Design review of a nanobody against a clostridial DUF2325 domain-containing protein

This site on a DUF2325 domain-containing protein from Clostridia poses a mixed chemical problem. A strand offers backbone hydrogen bonds, while the surface around it sets small nonpolar residues among charged ones. A binder has to cover the former without stripping water from the latter and leaving them unpartnered. Nothing here is measured: both the structures and the effects on binding are computational predictions.

Target sequence: MSVVIIGGLDRMNSHYKNICKKHGCKSKVFTQPPANFQNQIGNPDLIVVFTKTVAHKMLDVATLKAQRTGTAIKYCHSSSSGALDEVLSEHLAC

Starting nanobody: QVQLQESGGGLVQAGGSLRLSCAASGNLSGFEGMGWYRQAPGKERELVASISIDGTTIYADSVKGRFTISRDNAKNTVYLQMNSLKPEDTAVYYCAAWKQLRYSRRYPSRFILYYWGQGTQVTVSS

A model of the two together, with the target as the first chain:
Amino acid sequence: MSVVIIGGLDRMNSHYKNICKKHGCKSKVFTQPPANFQNQIGNPDLIVVFTKTVAHKMLDVATLKAQRTGTAIKYCHSSSSGALDEVLSEHLAC
Amino acid sequence: QVQLQESGGGLVQAGGSLRLSCAASGNLSGFEGMGWYRQAPGKERELVASISIDGTTIYADSVKGRFTISRDNAKNTVYLQMNSLKPEDTAVYYCAAWKQLRYSRRYPSRFILYYWGQGTQVTVSS
């Protein structure tokens, strides 16, 4: 399963990747918008947006991409390690 | 819990028309909309048309004026009328339905979940 993480704190980038790896997920993490952001999202199985710690532009791009491709998207208020762990656990249980 | 069954695909010459149908069964409570996506080999899946529970429609720019989505609420069926078909419309067309889920215990979140049909092939020859 592939996951794109959008938002959160720059210093947490490697932690987010490690949590995804713990759940057997491949991940990309965008804590800041790169050039060509919407193309770099690709076609993941899940998009996770940390809404409290995300630029509005990134939130809008992620939302539109998910709608245009029919990609599952989860908006999570908290950007903590525990929040991501819970999000992934809930998704994989489905 | 929800099943979507497409029909109406096939082979047609450019300029022709097809009408796709998608019948939904099972528990549809909480669904926010239904629609059609398509995917050609080597390309990402893309929205073609959607219709929200309130009747609002959205179309991809590439199909505006040529395709029409409609819904028969009595039959829980959505239709895609495809006119003026072009070779670039060739793809597998998937019916989709989606709903919002909320998780609010330890870490509140909102989740948009999609349900998919098996797909129906549309091939437009030049």
């Amino acid at each position: 399963m592939s996951v794109v993480i959008i938002g959160g704190l720059d210093r947490m980038n490697s932690h987010y990747k490690n949590i995804c790896k713990k759940h057997g997920c491949k991940s990309k993490v965008f804590t800041q918008p790169p050039a060509n952001f919407q193309n770099q999202i690709g076609n993941p199985d899940l998009i996770v947006v940390f809404t409290k710690t995300v630029a509005h532009k990134m939130l809008d791009v992620a939302t539109l991409k998910a709608q245009r491709t029919g990609t599952a998207i989860k908006y999570c208020h908290s950007s903590s390690s525990g929040a991501l762990d819970e999000v992934l656990s809930e998704h994989l249980a489905c | 819990q929800v099943q979507l069954q497409e029909s109406g695909g096939g082979l047609v010459q450019a300029g022709g028309s097809l009408r796709l149908s998608c019948a939904a069964s099972g528990n549809l409570s909480g669904f926010e909309g239904m629609g059609w996506y398509r995917q050609a080999p080597g390309k990402e899946r893309e929205l073609v048309a959607s219709i929200s529970i309130d009747g609002t429609t959205i179309y991809a720019d590439s199909v505006k004026g040529r395709f029409t989505i409609s819904r028969d609420n009595a039959k829980n069926t959505v239709y895609l009328q495809m006119n003026s078909l072009k070779p670039e419309d060739t793809a597998v067309y998937y019916c989709a339905a989606w709903k919002q889920l909320r998780y609010s215990r330890r870490y509140p979140s909102r989740f948009i979940l999609y349900y998919w049909g098996q797909g129906t092939q549309v091939t437009v020859s030049s």

Numbering runs sequentially along each chain and follows no antibody scheme. In the starting model, binder residues 108 to 112, in the CDR3 loop, pair with the target backbone from I73 to H77. The binder's framework residues Y37, E44, R45 and L47 meet target N43 and the stretch from K65 to G70. Each design mutates the template, meaning the best binder so far, and is compared with it.

The first design makes S to Q at position 109, R to I at position 110 and I to V at position 112, and, set against the starting template, is predicted to be a stronger binder. Where binder S109 rests against target K74 and C76, Q109 hydrogen-bonds to K74 and E90 and lies against C76 and V87. Positions 110 and 112 keep their backbone bonds to target Y75 and I73. The longer amide plausibly helps by reaching two charged groups, though its share cannot be separated. All three mutations enter the template.

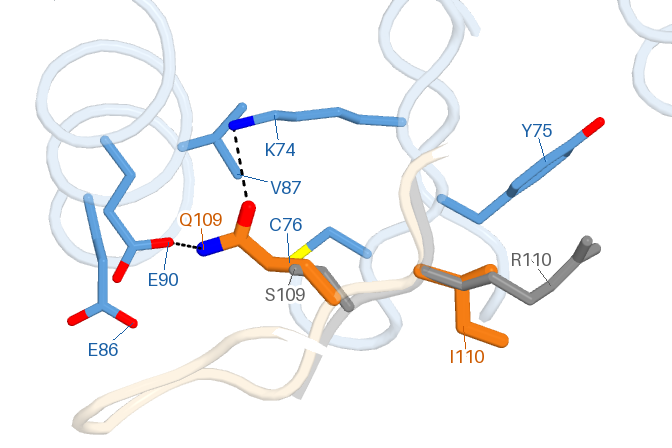
S to Q at position 109 and R to I at position 110, with old side chains gray, new ones orange, and target residues, including K74, Y75 and E90, blue. The close-ups each come from a single predicted structure, whose polar contacts are dashed; the text goes by what most predictions agree on, which may be fewer bonds.

Carrying F to D at position 111, the binder forms a modelled interaction weaker than the template's. The phenyl ring covers target A72, K74 and H91. Aspartate keeps only K74 of these and bonds to the backbone of target Y75 as the binder shifts. A negative charge beside the lysine apparently does not repay the lost coverage.

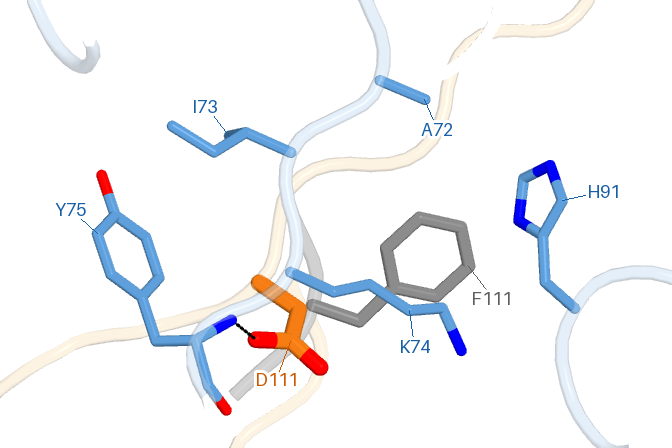
F to D at position 111, with target A72, K74, Y75 and H91.

For I to V at position 110, the computed binding verdict is steady, and the template keeps isoleucine. Both residues lie against target Y75 and bond to its backbone, so the extra carbon seems to matter little.

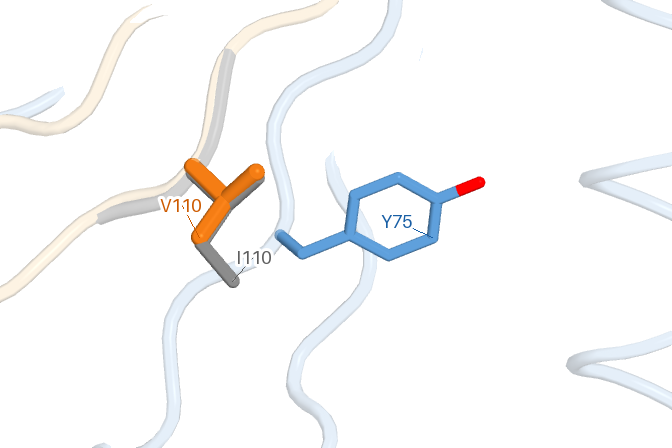
I to V at position 110, beside target Y75.

Assessed for binding, the design with Y to L at position 107 is predicted to bind far less strongly than the template. Tyrosine spreads over target S78, G82, A83 and E86, and its backbone bonds to E86. Leucine only grazes S78, and binder Q109 loses target V87 and E90. These small target residues probably suit a broad, flat ring better than a branched chain.

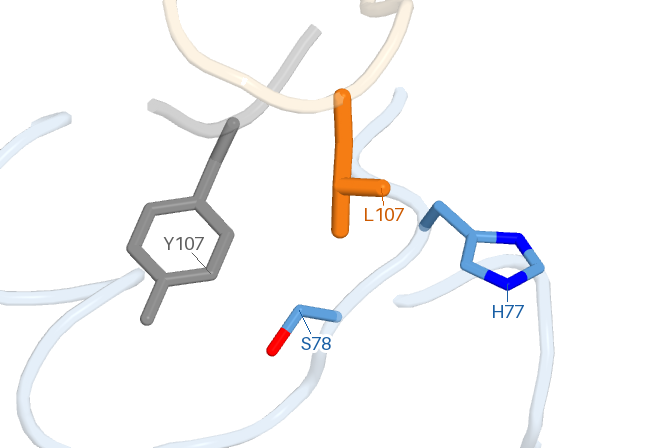
Y to L at position 107 near target H77 and S78, with the old binder laid onto the new pose.

Together, R to K at position 105, Y to N at position 107 and Y to R at position 114 greatly weaken predicted binding. In the template, the backbone of binder R105 bonds to target E86, Y107 covers its patch, and Y114 lies over target G70 and T71. The mutant cannot be placed reliably, so it has no new contacts to interpret. Removing two interface rings is a plausible cause.

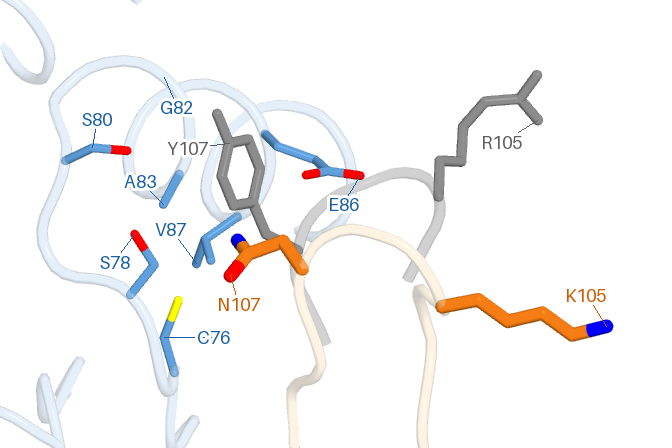
Y to N at position 107 and R to K at position 105, with target S78, G82, A83 and E86.

Checked in silico, P to G at position 108 looks like a large downgrade. Either residue only brushes target Y75, C76 and H77. Neighbouring bonds rearrange, however: binder R106 and Y107 release target E86, Y107 gains target H77, and binder Q109 trades target K74 for E86. Proline's rigid ring may serve mainly to shape the loop.

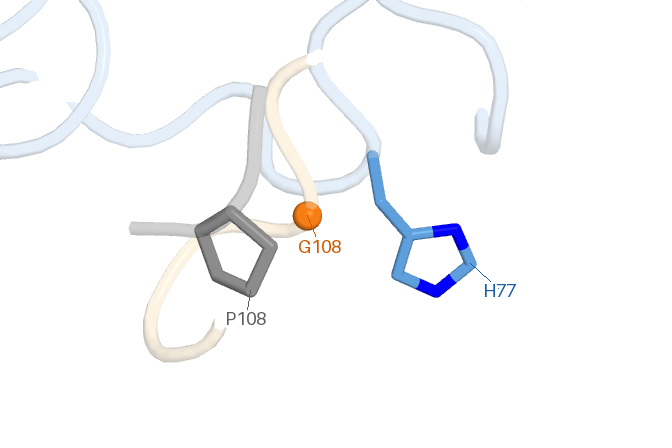
P to G at position 108, beside target H77.

The design with Y to G at position 103, set against the template, is a much weaker binder in the prediction. Both residues make only glancing contact with target E90, so direct contacts do not explain this. The effect may be indirect, since binder Q109 loses its bond to target K74 and its contact with V87, and binder E44 its bond to target N43.

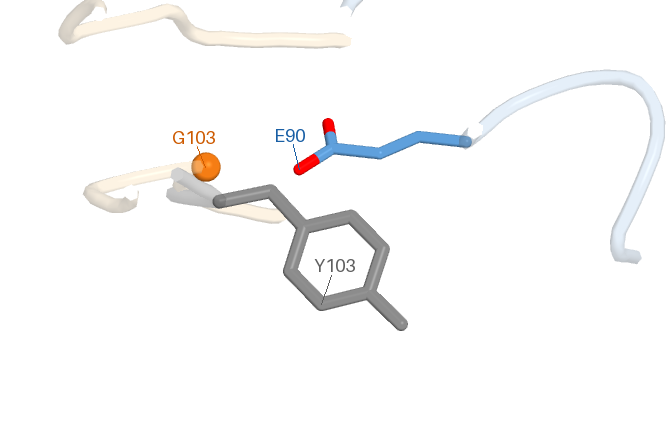
Y to G at position 103, near target E90.

Carrying Y to Q at position 103, Y to T at position 107 and Q to E at position 109, the binder forms an interaction expected to be far weaker than the template's. Binder E109 makes a salt bridge with target K74 but gives up E90 and V87, while binder Q103 and T107 hardly reach the target. Losing the ring at 107 is a likely contributor, given the leucine result.

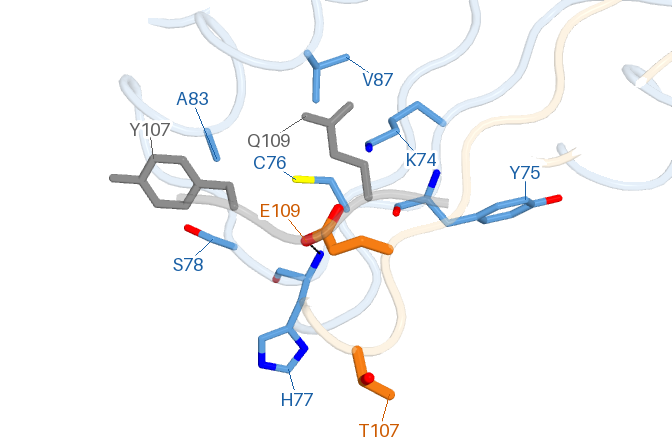
Q to E at position 109 and Y to T at position 107, with target K74, C76, H77 and S78.

For S to G at position 104, the predicted verdict is improved binding. Serine sits at the fringe of target E86 and E90, whereas glycine makes a backbone hydrogen bond to E90. Its conformational freedom may let the main chain turn toward the carboxylate. G104 joins the template.

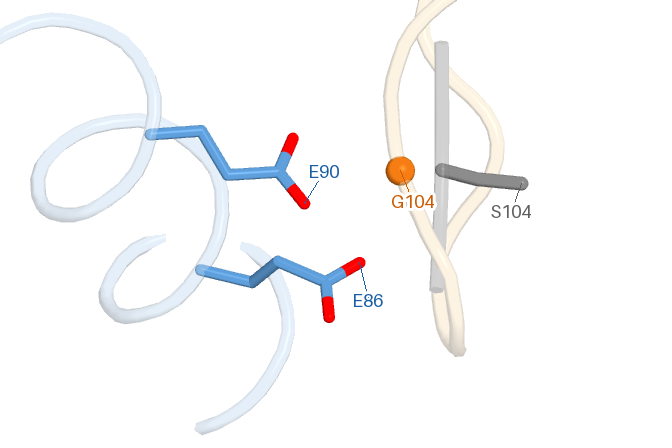
S to G at position 104, with target E86 and E90.

The design with Y to F at position 103, G to N at position 104 and F to I at position 111 is computed to bind less strongly than the template. Position 103 leaves target C94, which it touches in the current template, and position 104 loses its bond to target E90. Binder I111 retains target K74 but not A72 or H91. Any of these losses could contribute.

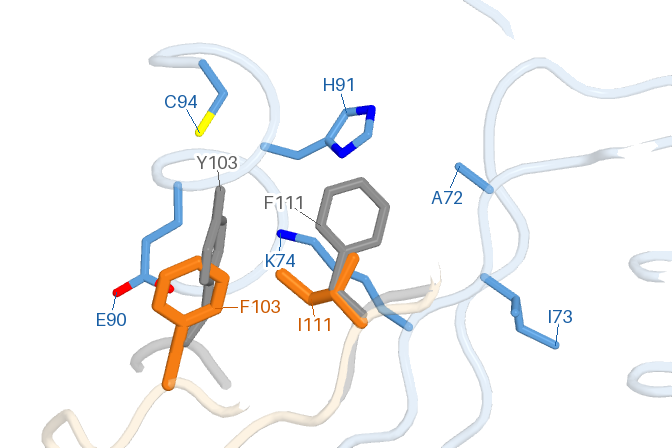
F to I at position 111 and Y to F at position 103, with target A72, K74, H91 and C94.

Combining G to Y at position 104, R to K at position 106 and Q to W at position 109 sharply weakens modelled binding. Binder K106 preserves the backbone bond to target E86, but Y104 finds no lasting partner. Tryptophan covers target K74, C76, V87 and E90 and bonds to E86, without glutamine's bonds to K74 and E90. Binder F111 also leaves target A72 and H91, suggesting that added bulk disturbs the fit.

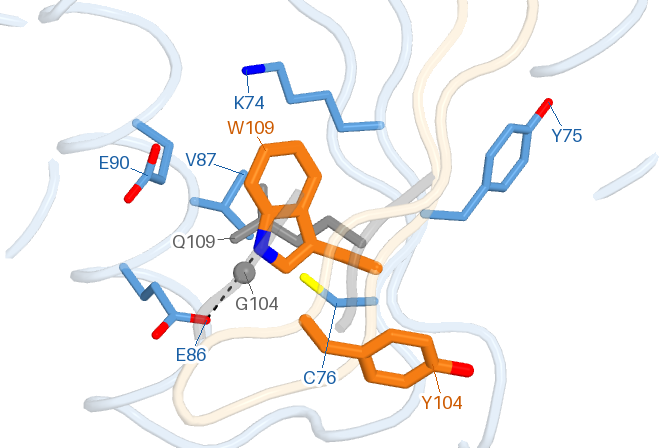
Q to W at position 109 and G to Y at position 104, with target K74, E86, V87 and E90.

In silico, V to I at position 112 looks like a wash, and valine stays. Both residues touch target I73 and pair with its backbone. This reversal suggests that position 112 contributes little to the first design's gain.

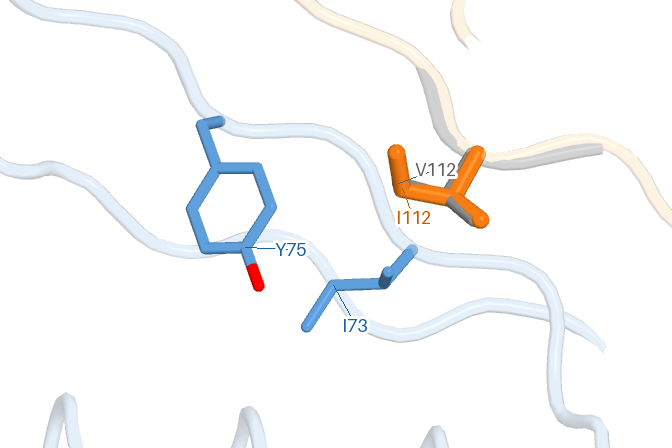
V to I at position 112, with target I73 and Y75.

With R to W at position 106, Y to A at position 107 and V to Q at position 112, the design is a far weaker predicted binder than the template. Binder W106 and A107 have no stable contact, and the backbone bonds from positions 104 to 107 to target E86 and E90 disappear. Binder Q112 keeps only its backbone bond to target I73. The loop appears to lift off the helix while staying paired with the strand.

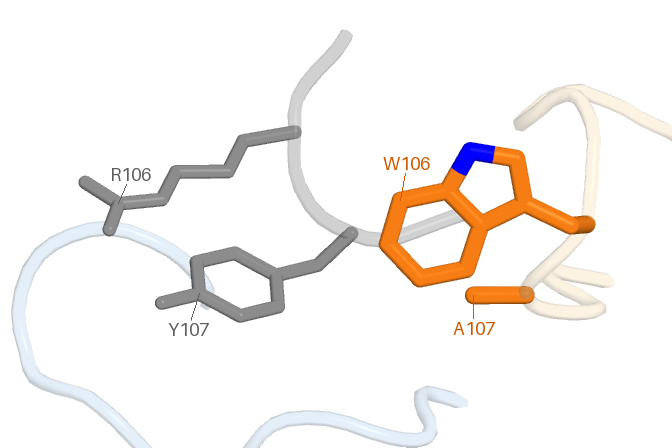
Y to A at position 107 and R to W at position 106, with the old binder laid onto the new pose and no target residue near enough to draw.

Carrying R to K at position 106, Y to P at position 107 and I to L at position 110, the binder forms a weaker computed interaction than the template. Leucine preserves the contacts with target Y75, but positions 106 and 107 disengage. Proline lacks both an aromatic ring and a backbone NH to offer target E86. Binder Y103 gains target K74, Y75 and V87, which might soften the loss.

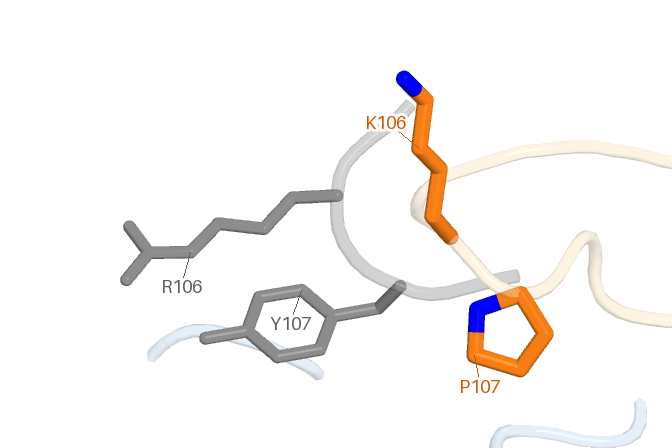
Y to P at position 107 and R to K at position 106, with the old binder overlaid on the new pose and no target residue within drawing range.

For P to A at position 108, the modelled binding verdict is much worse. Alanine, like proline, scarcely meets the target, yet binder G104, R105 and R106 lose their backbone bonds to target E90 and E86. As with glycine, this points to a role for proline in holding the loop's shape.

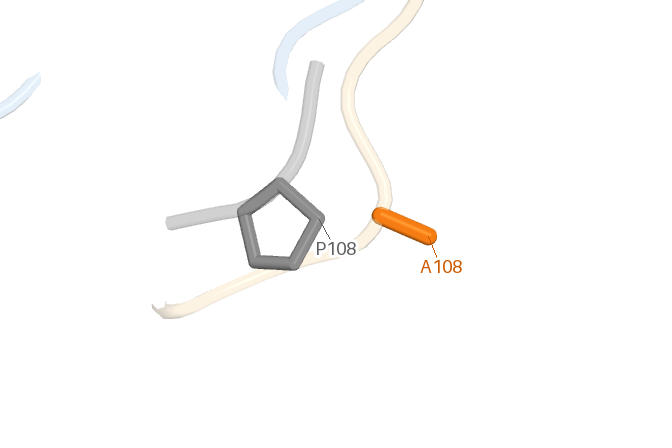
P to A at position 108, with the old binder laid onto the new pose and no target residue close enough to show.

The design with Y to V at position 114 is expected to bind far less strongly than the template. Tyrosine lies across target G70 and T71, while valine only skims G70. Glycine leaves the target backbone exposed, and valine is probably too short to cover it.

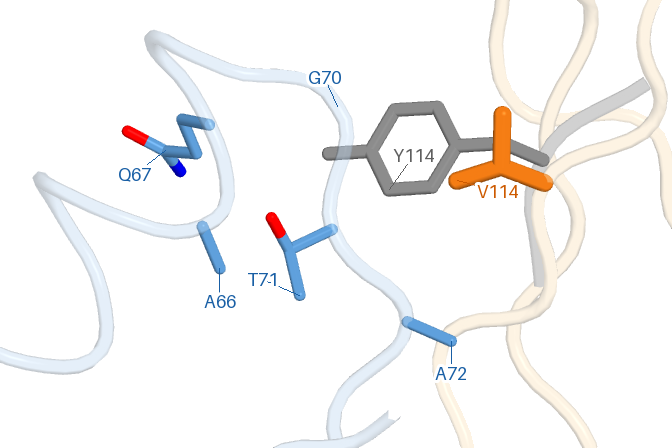
Y to V at position 114, with target G70, T71 and their neighbours.

On its own, Y to Q at position 103 improves predicted binding. Tyrosine's contact with target C94 gives way to a hydrogen bond with K74, whose charged amine is a plausible partner for an amide oxygen. The earlier design containing this mutation probably suffers from its changes at 107 and 109, although it also lacks G104. Q103 joins the template.

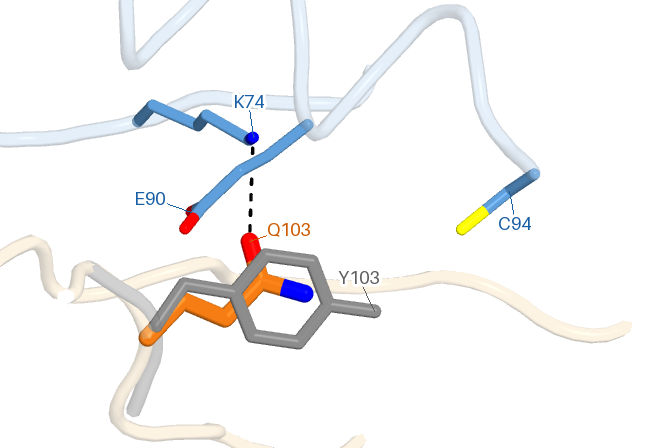
Y to Q at position 103, with target K74, E90 and C94.

The best design therefore carries Q103, G104, Q109, I110 and V112. It is predicted to bind far better than the starting nanobody, with a confidently modelled interface.

Final sequence: QVQLQESGGGLVQAGGSLRLSCAASGNLSGFEGMGWYRQAPGKERELVASISIDGTTIYADSVKGRFTISRDNAKNTVYLQMNSLKPEDTAVYYCAAWKQLRQGRRYPQIFVLYYWGQGTQVTVSS

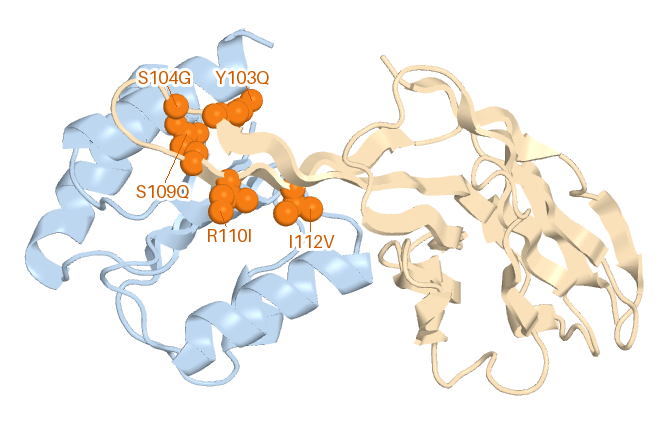
The whole final complex, with the target pale blue, the binder pale orange and side chains that differ from the start as orange spheres.

The predictions favor a binder that pairs with the target strand through positions 110 and 112, where isoleucine and valine serve equally well. They favor aromatic side chains around that pairing: Y107 over target S78, G82 and A83, F111 over target A72, K74 and H91, and Y114 over target G70 and T71. The charged residues are best met here by glutamines at binder positions 103 and 109, which bond to target K74 and, from 109, to E90, and by the binder backbone from 104 to 107, which bonds to target E86 and E90. That loop does best with glycine at 104 and proline at 108. The framework contacts persist in the final model but are untested by mutation. The predictions argue against shrinking those three aromatic residues, replacing the proline or putting glycine at 103, and, less certainly because the mutations come in groups, against bulk at 104 and tryptophan or glutamate at 109.